# Side-chain swaps in a nanobody against a Corynebacterium DUF4259 protein

Covering a surface where charged and nonpolar groups lie side by side is a chemical compromise: excluding water rewards the nonpolar groups but penalizes any charge left without a partner. The target here, a DUF4259 domain-containing protein from Corynebacterium, presented such a site, with arginines and acidic residues among proline, leucine and phenylalanine. The binder was a 119-residue nanobody. All structures and binding outcomes were computed, and no affinity was measured.

Target sequence: MSGWEAEVFEVESNIDLLDELADLDSESIVEEVSDLVRIAAEQGAQAEEQDNAQLAATLLAIWAGAPFSDRELAQDYPFILGLRGRGEEDIREIAAGLLEQVESDEDLDAYIEALS

Starting nanobody: QVQLVESGGGLVQAGGSLRLSCAASGYTFNIVWVGWYRQAPGKERELVAGIVWENGKTYYADSVKGRFTISRDNAKNTVYLQMNSLKPEDTAVYYCAADVDEEVLQEYWGQGTQVTVSS

A model of the two together, with the target as the first chain:
């Protein structure tokens, strides 16, 4: 398990976001995740909005091929792995930019590379 | 270390039914999730249905809800997709994919089986 995976998925506001996404259909999940990334890049984000944008960018990275290792989350939120291949190219570039700005001791290279 | 083989595809008239099978072999005890995907010519591959291995929780694309049913036979390590009320827009190559717990969730794909629905 990567340390970034543990860090981003443990945040309470991100668990709340996963629960909200789980109630949506696949097209709506992709749209919401994309919107979170786009809004954060355009307007900035702080606190919970920043946490949610980082989770959204990480989900886009996973859908673009980044690794994921949490068996329990994969079972509870099948869309984490079930939507691989989704995500438009322009949103992936924005997501990569957001992850490049993350201040963390953890290595995010695999996620940023998947988005490129 | 997991192999997936799809079968059951073919030609069927609109309104008909087909049952797809995805037989898993190899080190199958670490399977976490199995999904059926489809890809029509010129379109992106899309998730059709999925099943969580341990507890049987299922997912369906909105376009197939009420018409398709995913299920699993634990004794045979086989996942089924029962497709009823088929429409021409269901025409695609159908793939099964498994996520297997091998330190990361490793993805394995089958070769695909063609489903063609004629009007």
């Amino acid at each position: 398990m990567s340390g970034w995976e543990a860090e981003v998925f443990e945040v309470e506001s991100n668990i709340d976001l996963l629960d909200e996404l789980a109630d949506l259909d696949s097209e709506s999940i992709v749209e919401e995740v994309s919107d979170l990334v786009r809004i954060a890049a355009e307007q900035g984000a702080q606190a919970e909005e920043q946490d949610n944008a980082q989770l959204a960018a990480t989900l886009l990275a996973i859908w673009a091929g980044a690794p994921f290792s949490d068996r329990e989350l994969a079972q509870d939120y099948p869309f984490i792995l079930g939507l691989r291949g989704r995500g438009e190219e322009d949103i992936r570039e924005i997501a990569a930019g957001l992850l490049e700005q993350v201040e963390s001791d953890e290595d995010l290279d695999a996620y940023i590379e998947a988005l490129s | 270390q997991v192999q997936l083989v799809e079968s059951g595809g073919g030609l069927v008239q609109a309104g008909g039914s087909l049952r797809l099978s995805c037989a898993a072999s190899g080190y199958t005890f670490n399977i976490v999730w199995v999904g059926w995907y489809r890809q029509a010519p010129g379109k992106e591959r899309e998730l059709v249905a999925g099943i969580v291995w341990e507890n049987g929780k299922t997912y369906y694309a909105d376009s197939v809800k009420g018409r398709f049913t995913i299920s699993r036979d634990n004794a045979k390590n086989t996942v089924y997709l029962q497709m009823n009320s088929l429409k021409p827009e269901d025409t695609a190559v159908y793939y099964c994919a498994a996520d297997v717990d091998e330190e990361v969730l490793q993805e394995y794909w089958g070769q695909g089986t063609q489903v063609t629905v004629s009007s």

Residues were numbered sequentially along each chain, without an antibody numbering scheme. Each trial altered the binder and was compared with the reference, the best design up to that point.

## CDR3 and its neighbouring loops

In trial 1, D99G and V104T together were predicted to compromise binding severely. Binder Asp99 had formed a salt bridge with target Arg84 and lain against Leu81, while Val104 had covered target Pro67 and Ser69. Glycine removed the charge and threonine made a nonpolar contact more polar. The variant could not be docked reliably, and either swap could have been responsible.

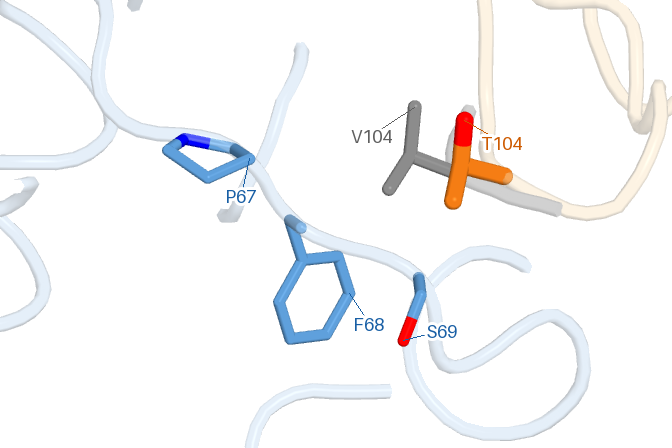
V104T near target Pro67, Phe68 and Ser69, overlaid on the earlier design's pose, with the old side chain gray, the new one orange and target residues blue, as in all close-ups. Here and below, any dashes link polar atoms that lie close in one sampled model; the text counts only contacts that most of the models share.

In trial 2, engineering Y59D and L105K into the reference greatly loosened predicted binding. Binder Tyr59 had rested on target Pro78. Leu105 had touched target Phe68, Ser69 and Leu81, with a backbone-to-backbone hydrogen bond to Phe68. No dependable pose emerged, perhaps because both swaps brought charge to largely nonpolar contacts.

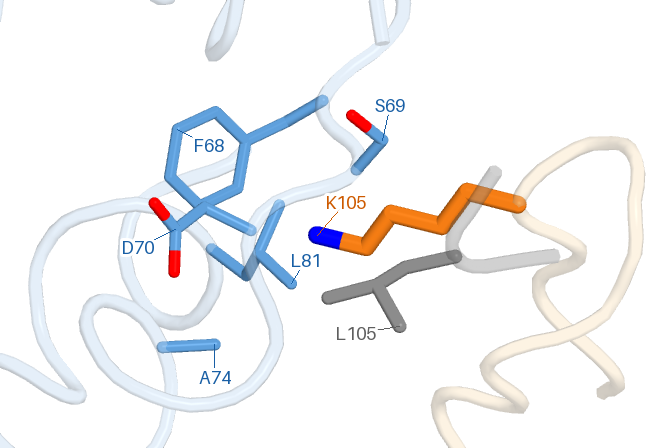
L105K overlaid on the earlier pose, with target Phe68, Ser69, Asp70, Ala74 and Leu81.

In trial 3, V32A with L105I appeared to leave the modelled binder far worse at binding. Binder Val32 had leaned on target Arg71, which alanine would reach less easily, and isoleucine moved the branch point at 105 next to the hydrogen-bonded backbone. The variant's placement was uncertain, so these remained possibilities only.

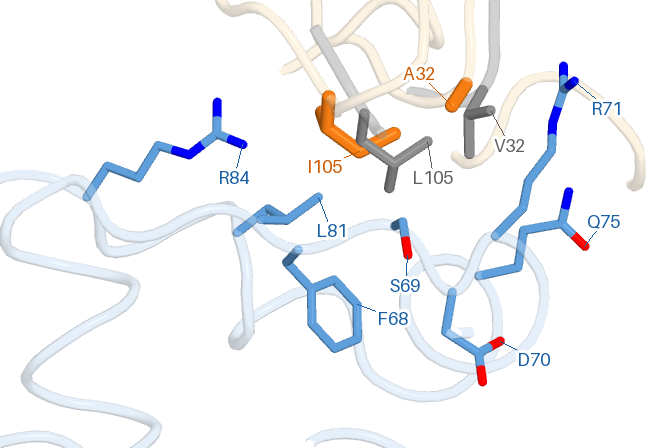
L105I and V32A, with target Phe68, Ser69, Asp70, Arg71, Gln75, Leu81 and Arg84.

## The surface around target Arg71 and Arg84

In trial 4, V52I and D99E were expected to compromise binding. Binder Val52 had sat against target Gln75, and Asp99 had paired with Arg84. Each swap added just one carbon and kept the chemical class, yet the complex could no longer be modelled with confidence.

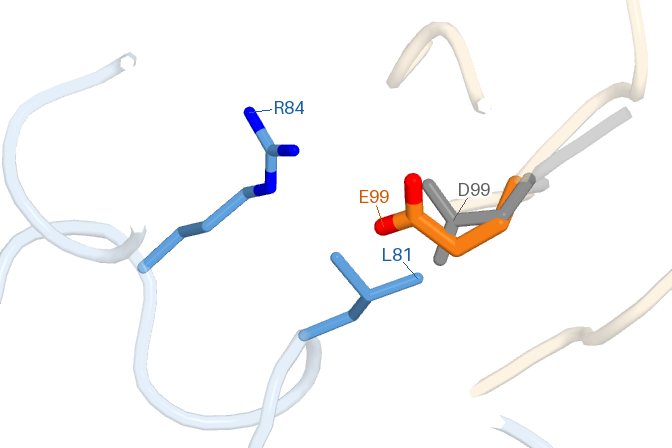
D99E beside target Leu81 and Arg84.

In trial 5, D99E with D101E tightened predicted binding, and the variant became the reference. Binder Glu99 kept the contact with target Leu81 and the salt bridge to Arg84. Glu101 kept the salt bridge to target Arg71 and now also lay against that residue. The longer acids may have met the arginines more comfortably, although neither could be credited alone. Since D99E was acceptable here, suspicion for trial 4 shifted toward V52I.

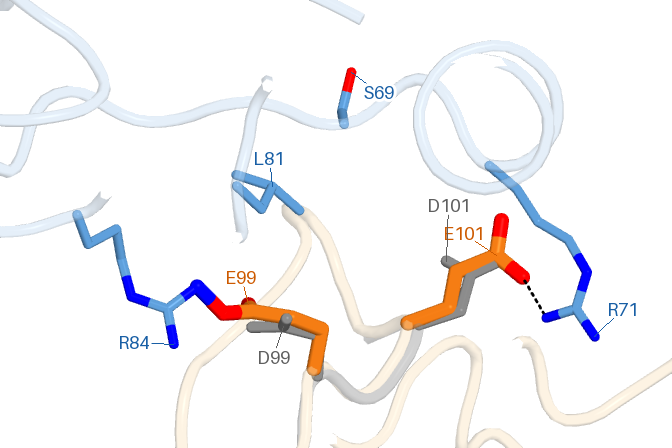
D99E and D101E, with target Ser69, Arg71, Leu81 and Arg84.

In trial 6, V32E alone appeared to make the binder much worse at binding in the model. In the new reference, binder Val32 touched target Arg71 and Gln75. An acid beside an arginine might look attractive, but no credible pose was found. Binder Glu54 and Glu101 already paired with Arg71, so another carboxylate may have crowded like charges together while sacrificing a nonpolar contact.

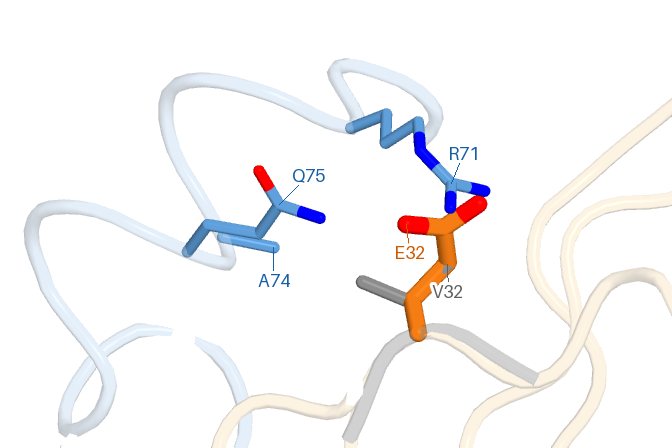
V32E overlaid on the earlier pose, with target Arg71, Ala74 and Gln75.

In trial 7, E54R and Y59F were predicted to impair binding heavily. Binder Glu54 had been salt-bridged to target Arg71, whereas Tyr59 had no persistent target contact in this reference. The variant lacked a reliable pose. Turning an attraction into a repulsion at 54 was the likelier cause, though it was not isolated.

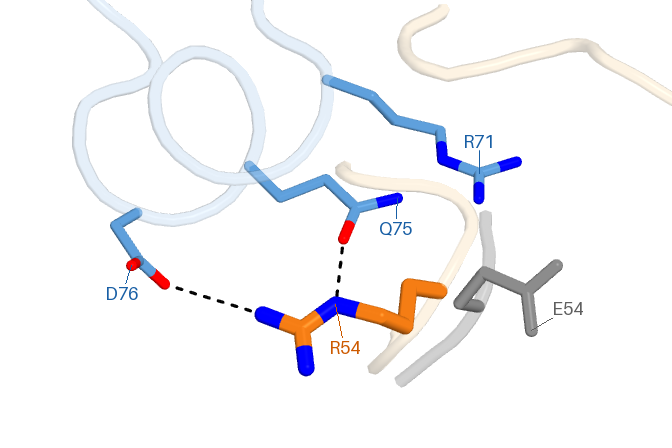
E54R near target Arg71, Gln75 and Asp76.

## Contacts from all three binding loops

In trial 8, introducing K57P and L105I loosened predicted binding. Neither lysine nor proline at binder position 57 held a steady contact with the target. Ile105 retained the backbone hydrogen bond to target Phe68 and still touched Ser69 and Leu81, but it no longer packed against Phe68. That loss may have mattered, or proline may have distorted CDR2.

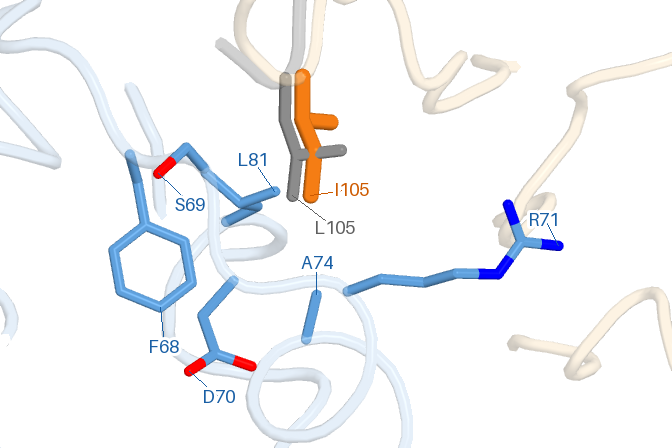
L105I among target Phe68, Ser69, Asp70, Arg71, Ala74 and Leu81.

In trial 9, V32E with Y59T left the binder far worse at binding in the model, with no trustworthy pose. Binder Val32 was again taken from its place against target Arg71 and Gln75, while Tyr59 had no stable contact to lose. V32E alone had produced a similar drop, so little could be learned about threonine.

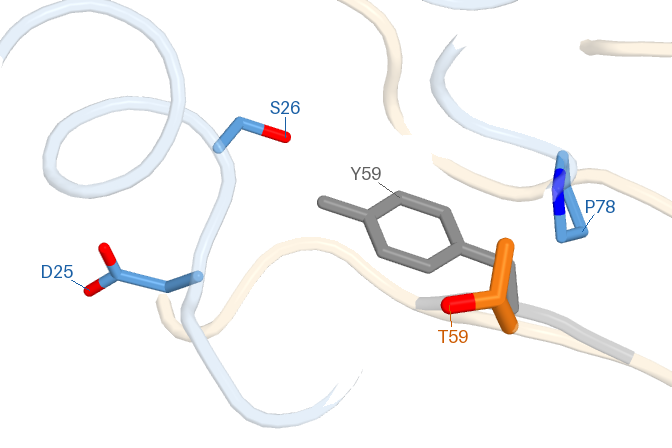
Y59T overlaid on the earlier pose, with target Asp25, Ser26 and Pro78.

In trial 10, W33V was predicted to improve binding, and it was carried forward. Binder Trp33 had lain on target Pro78, whereas valine only grazed Ala74. The contacts did not explain the gain, but the result suggested that the large ring was dispensable in this background.

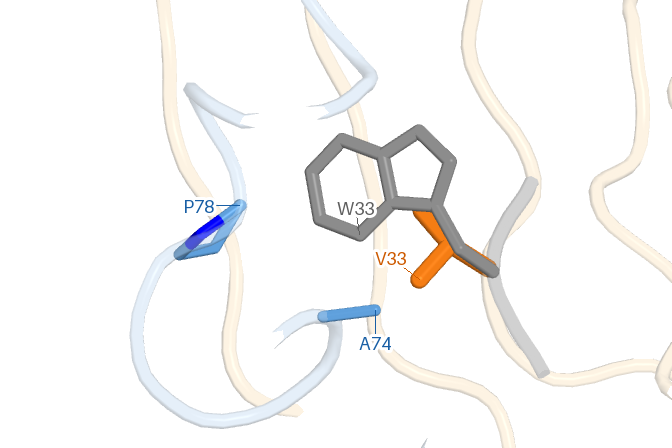
W33V beside target Ala74 and Pro78.

In trial 11, engineering E101G into the reference sharply loosened predicted binding. Binder Glu101 had both lain along target Arg71 and paired with its charge. Glycine could do neither and may also have made CDR3 more flexible, and the pose became uncertain. As a single swap, this was the most direct evidence for the value of the side chain at 101.

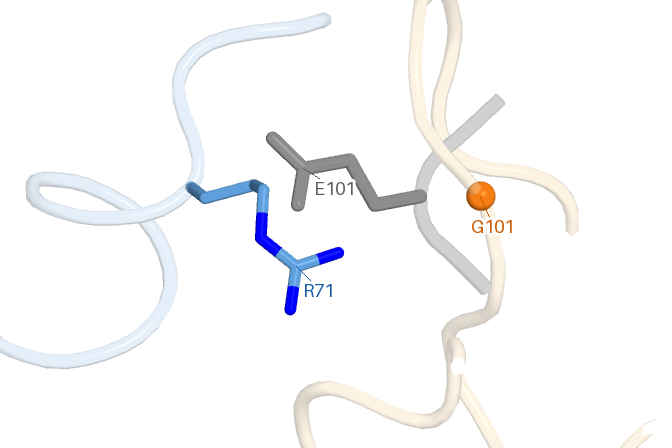
E101G opposite target Arg71.

## The patch around target Phe68 and Leu81

In trial 12, L105F with E107R appeared to leave the modelled binder better at binding, and both swaps entered the reference. Binder Phe105 kept the leucine's contacts, extended to target Arg71 and Ala74, and gained a hydrogen bond from its backbone to Arg84. Binder Val104 traded its contact with target Ser69 for one with Phe68.

At binder position 107, arginine gave up the glutamate's salt bridge to target Arg84 but still lay against that residue, despite their like charges, and it hydrogen-bonded to the backbone of target Leu81. Broader packing and new hydrogen bonds plausibly outweighed the repulsion, especially with binder Glu99 available to pair with Arg84. The two swaps' contributions were not separated.

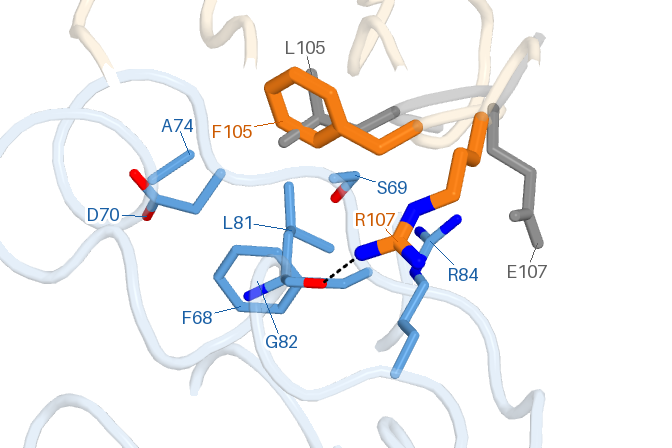
L105F and E107R, with target Phe68, Ser69, Asp70, Ala74, Leu81, Gly82 and Arg84.

In trial 13, F105P was expected to compromise binding severely. Binder Phe105 had joined broad side-chain packing to backbone hydrogen bonds with target Phe68 and Arg84. Proline is smaller, has no amide hydrogen to donate and restricts the backbone, any of which could explain why no convincing pose remained.

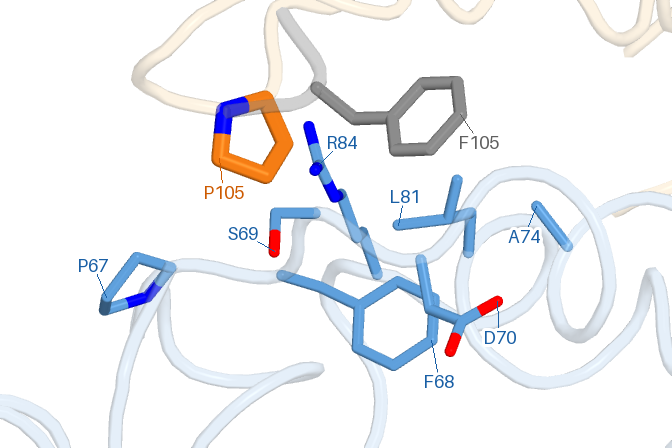
F105P overlaid on the earlier pose, with target Pro67, Phe68, Ser69, Asp70, Ala74, Leu81 and Arg84.

## CDR2, CDR3 and the rim of the site

In trial 14, introducing E54K and E99D greatly loosened predicted binding. Binder Lys54 lost the glutamate's salt bridge to target Arg71 and hydrogen bond to Gln75, which it now only brushed. Asp99 still touched target Leu81 but no longer paired with Arg84. Binder Phe105 also lost its bond to Arg84, and Val104 left Phe68, although Tyr59 gained contact with target Gly82. Losing salt bridges at both arginines was a plausible cause. Asp99 had reached Arg84 in the starting design, so its shortfall seemed to depend on context.

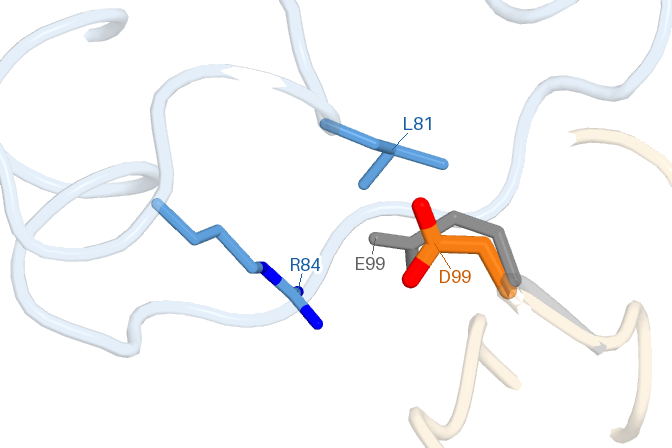
E99D beside target Leu81 and Arg84.

In trial 15, K57G with F105I appeared to leave modelled binding no better or worse, and the reference was retained. Glycine removed a hydrogen bond that binder Lys57 made, in this reference, to the backbone of target Asp76. Ile105 stopped packing against target Phe68, Arg71 and Ala74, but kept Ser69, Leu81 and both backbone hydrogen bonds. Those bonds may therefore have mattered more than the ring, and lost packing at 105 looked less convincing as the sole explanation for trial 8.

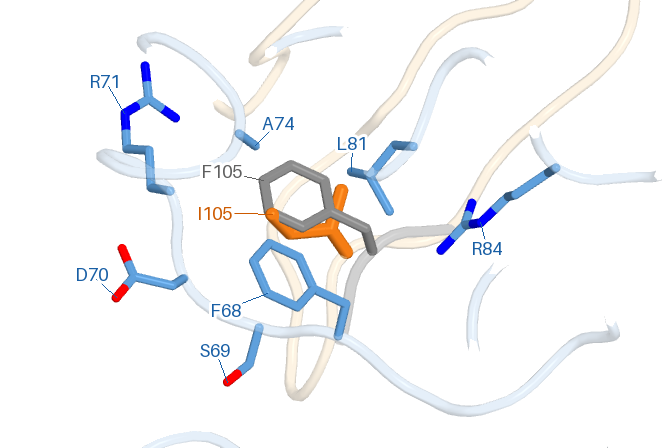
F105I among target Phe68, Ser69, Asp70, Arg71, Ala74, Leu81 and Arg84.

In trial 16, V33W and E102G were predicted to improve binding, and both were kept. The restored binder Trp33 covered target Pro78 and Gly82, where valine had only skimmed Ala74. Position 102 had no lasting target contact before or after. Elsewhere, binder Glu44 gained a salt bridge to target Arg86, Tyr59 left Pro78 to hydrogen-bond with Asp25 and Ser26, and Glu54 lost its bond to Gln75. Because removing Trp33 had helped earlier, the gain could not simply be assigned to its return. Glycine may have let CDR3 settle differently, or the preference at 33 may have changed with the surrounding residues.

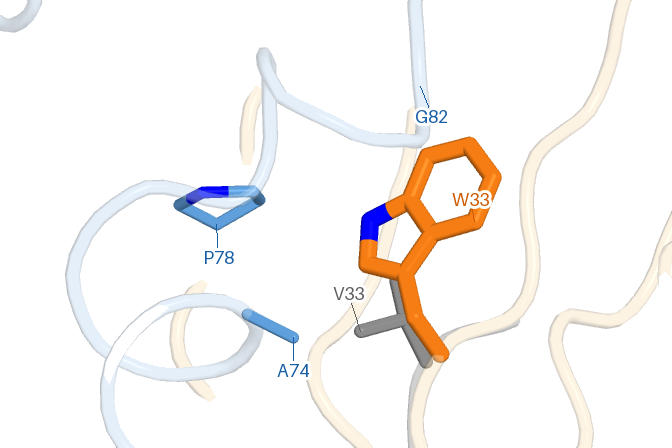
V33W with target Ala74, Pro78 and Gly82.

## What the target favored

The best design came from trial 16. It differed from the start by D99E, D101E, E102G, L105F and E107R, and was predicted to bind far better, with a confidently modelled interface.

Final nanobody: QVQLVESGGGLVQAGGSLRLSCAASGYTFNIVWVGWYRQAPGKERELVAGIVWENGKTYYADSVKGRFTISRDNAKNTVYLQMNSLKPEDTAVYYCAAEVEGEVFQRYWGQGTQVTVSS

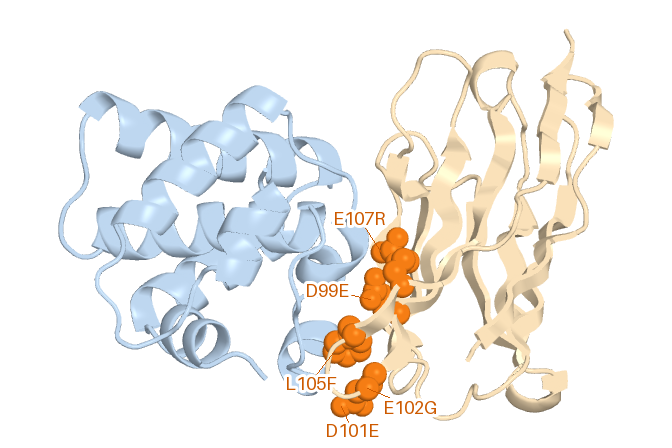
The whole final complex, with the target pale blue, the binder pale orange and side chains that differ from the start as orange spheres.

The predictions favored acidic partners for the target's arginines: glutamate at binder positions 54 and 101 for Arg71, and at 99 for Arg84. At 105 they favored a sizeable nonpolar residue able to keep its backbone hydrogen bond to target Phe68. Phenylalanine gave the broadest contact, while isoleucine was tolerated in one background. Arginine at 107 was acceptable despite neighbouring target Arg84, and valine remained the best-supported choice at 32, 52 and 104. Position 33 accepted valine or tryptophan, depending on context.

The clearest swaps to avoid, each predicted to be very damaging alone, were glutamate at 32, glycine at 101 and proline at 105. Positive charge at 54 or 105 and glycine at 99 also looked unfavorable, although they were tested only alongside other swaps.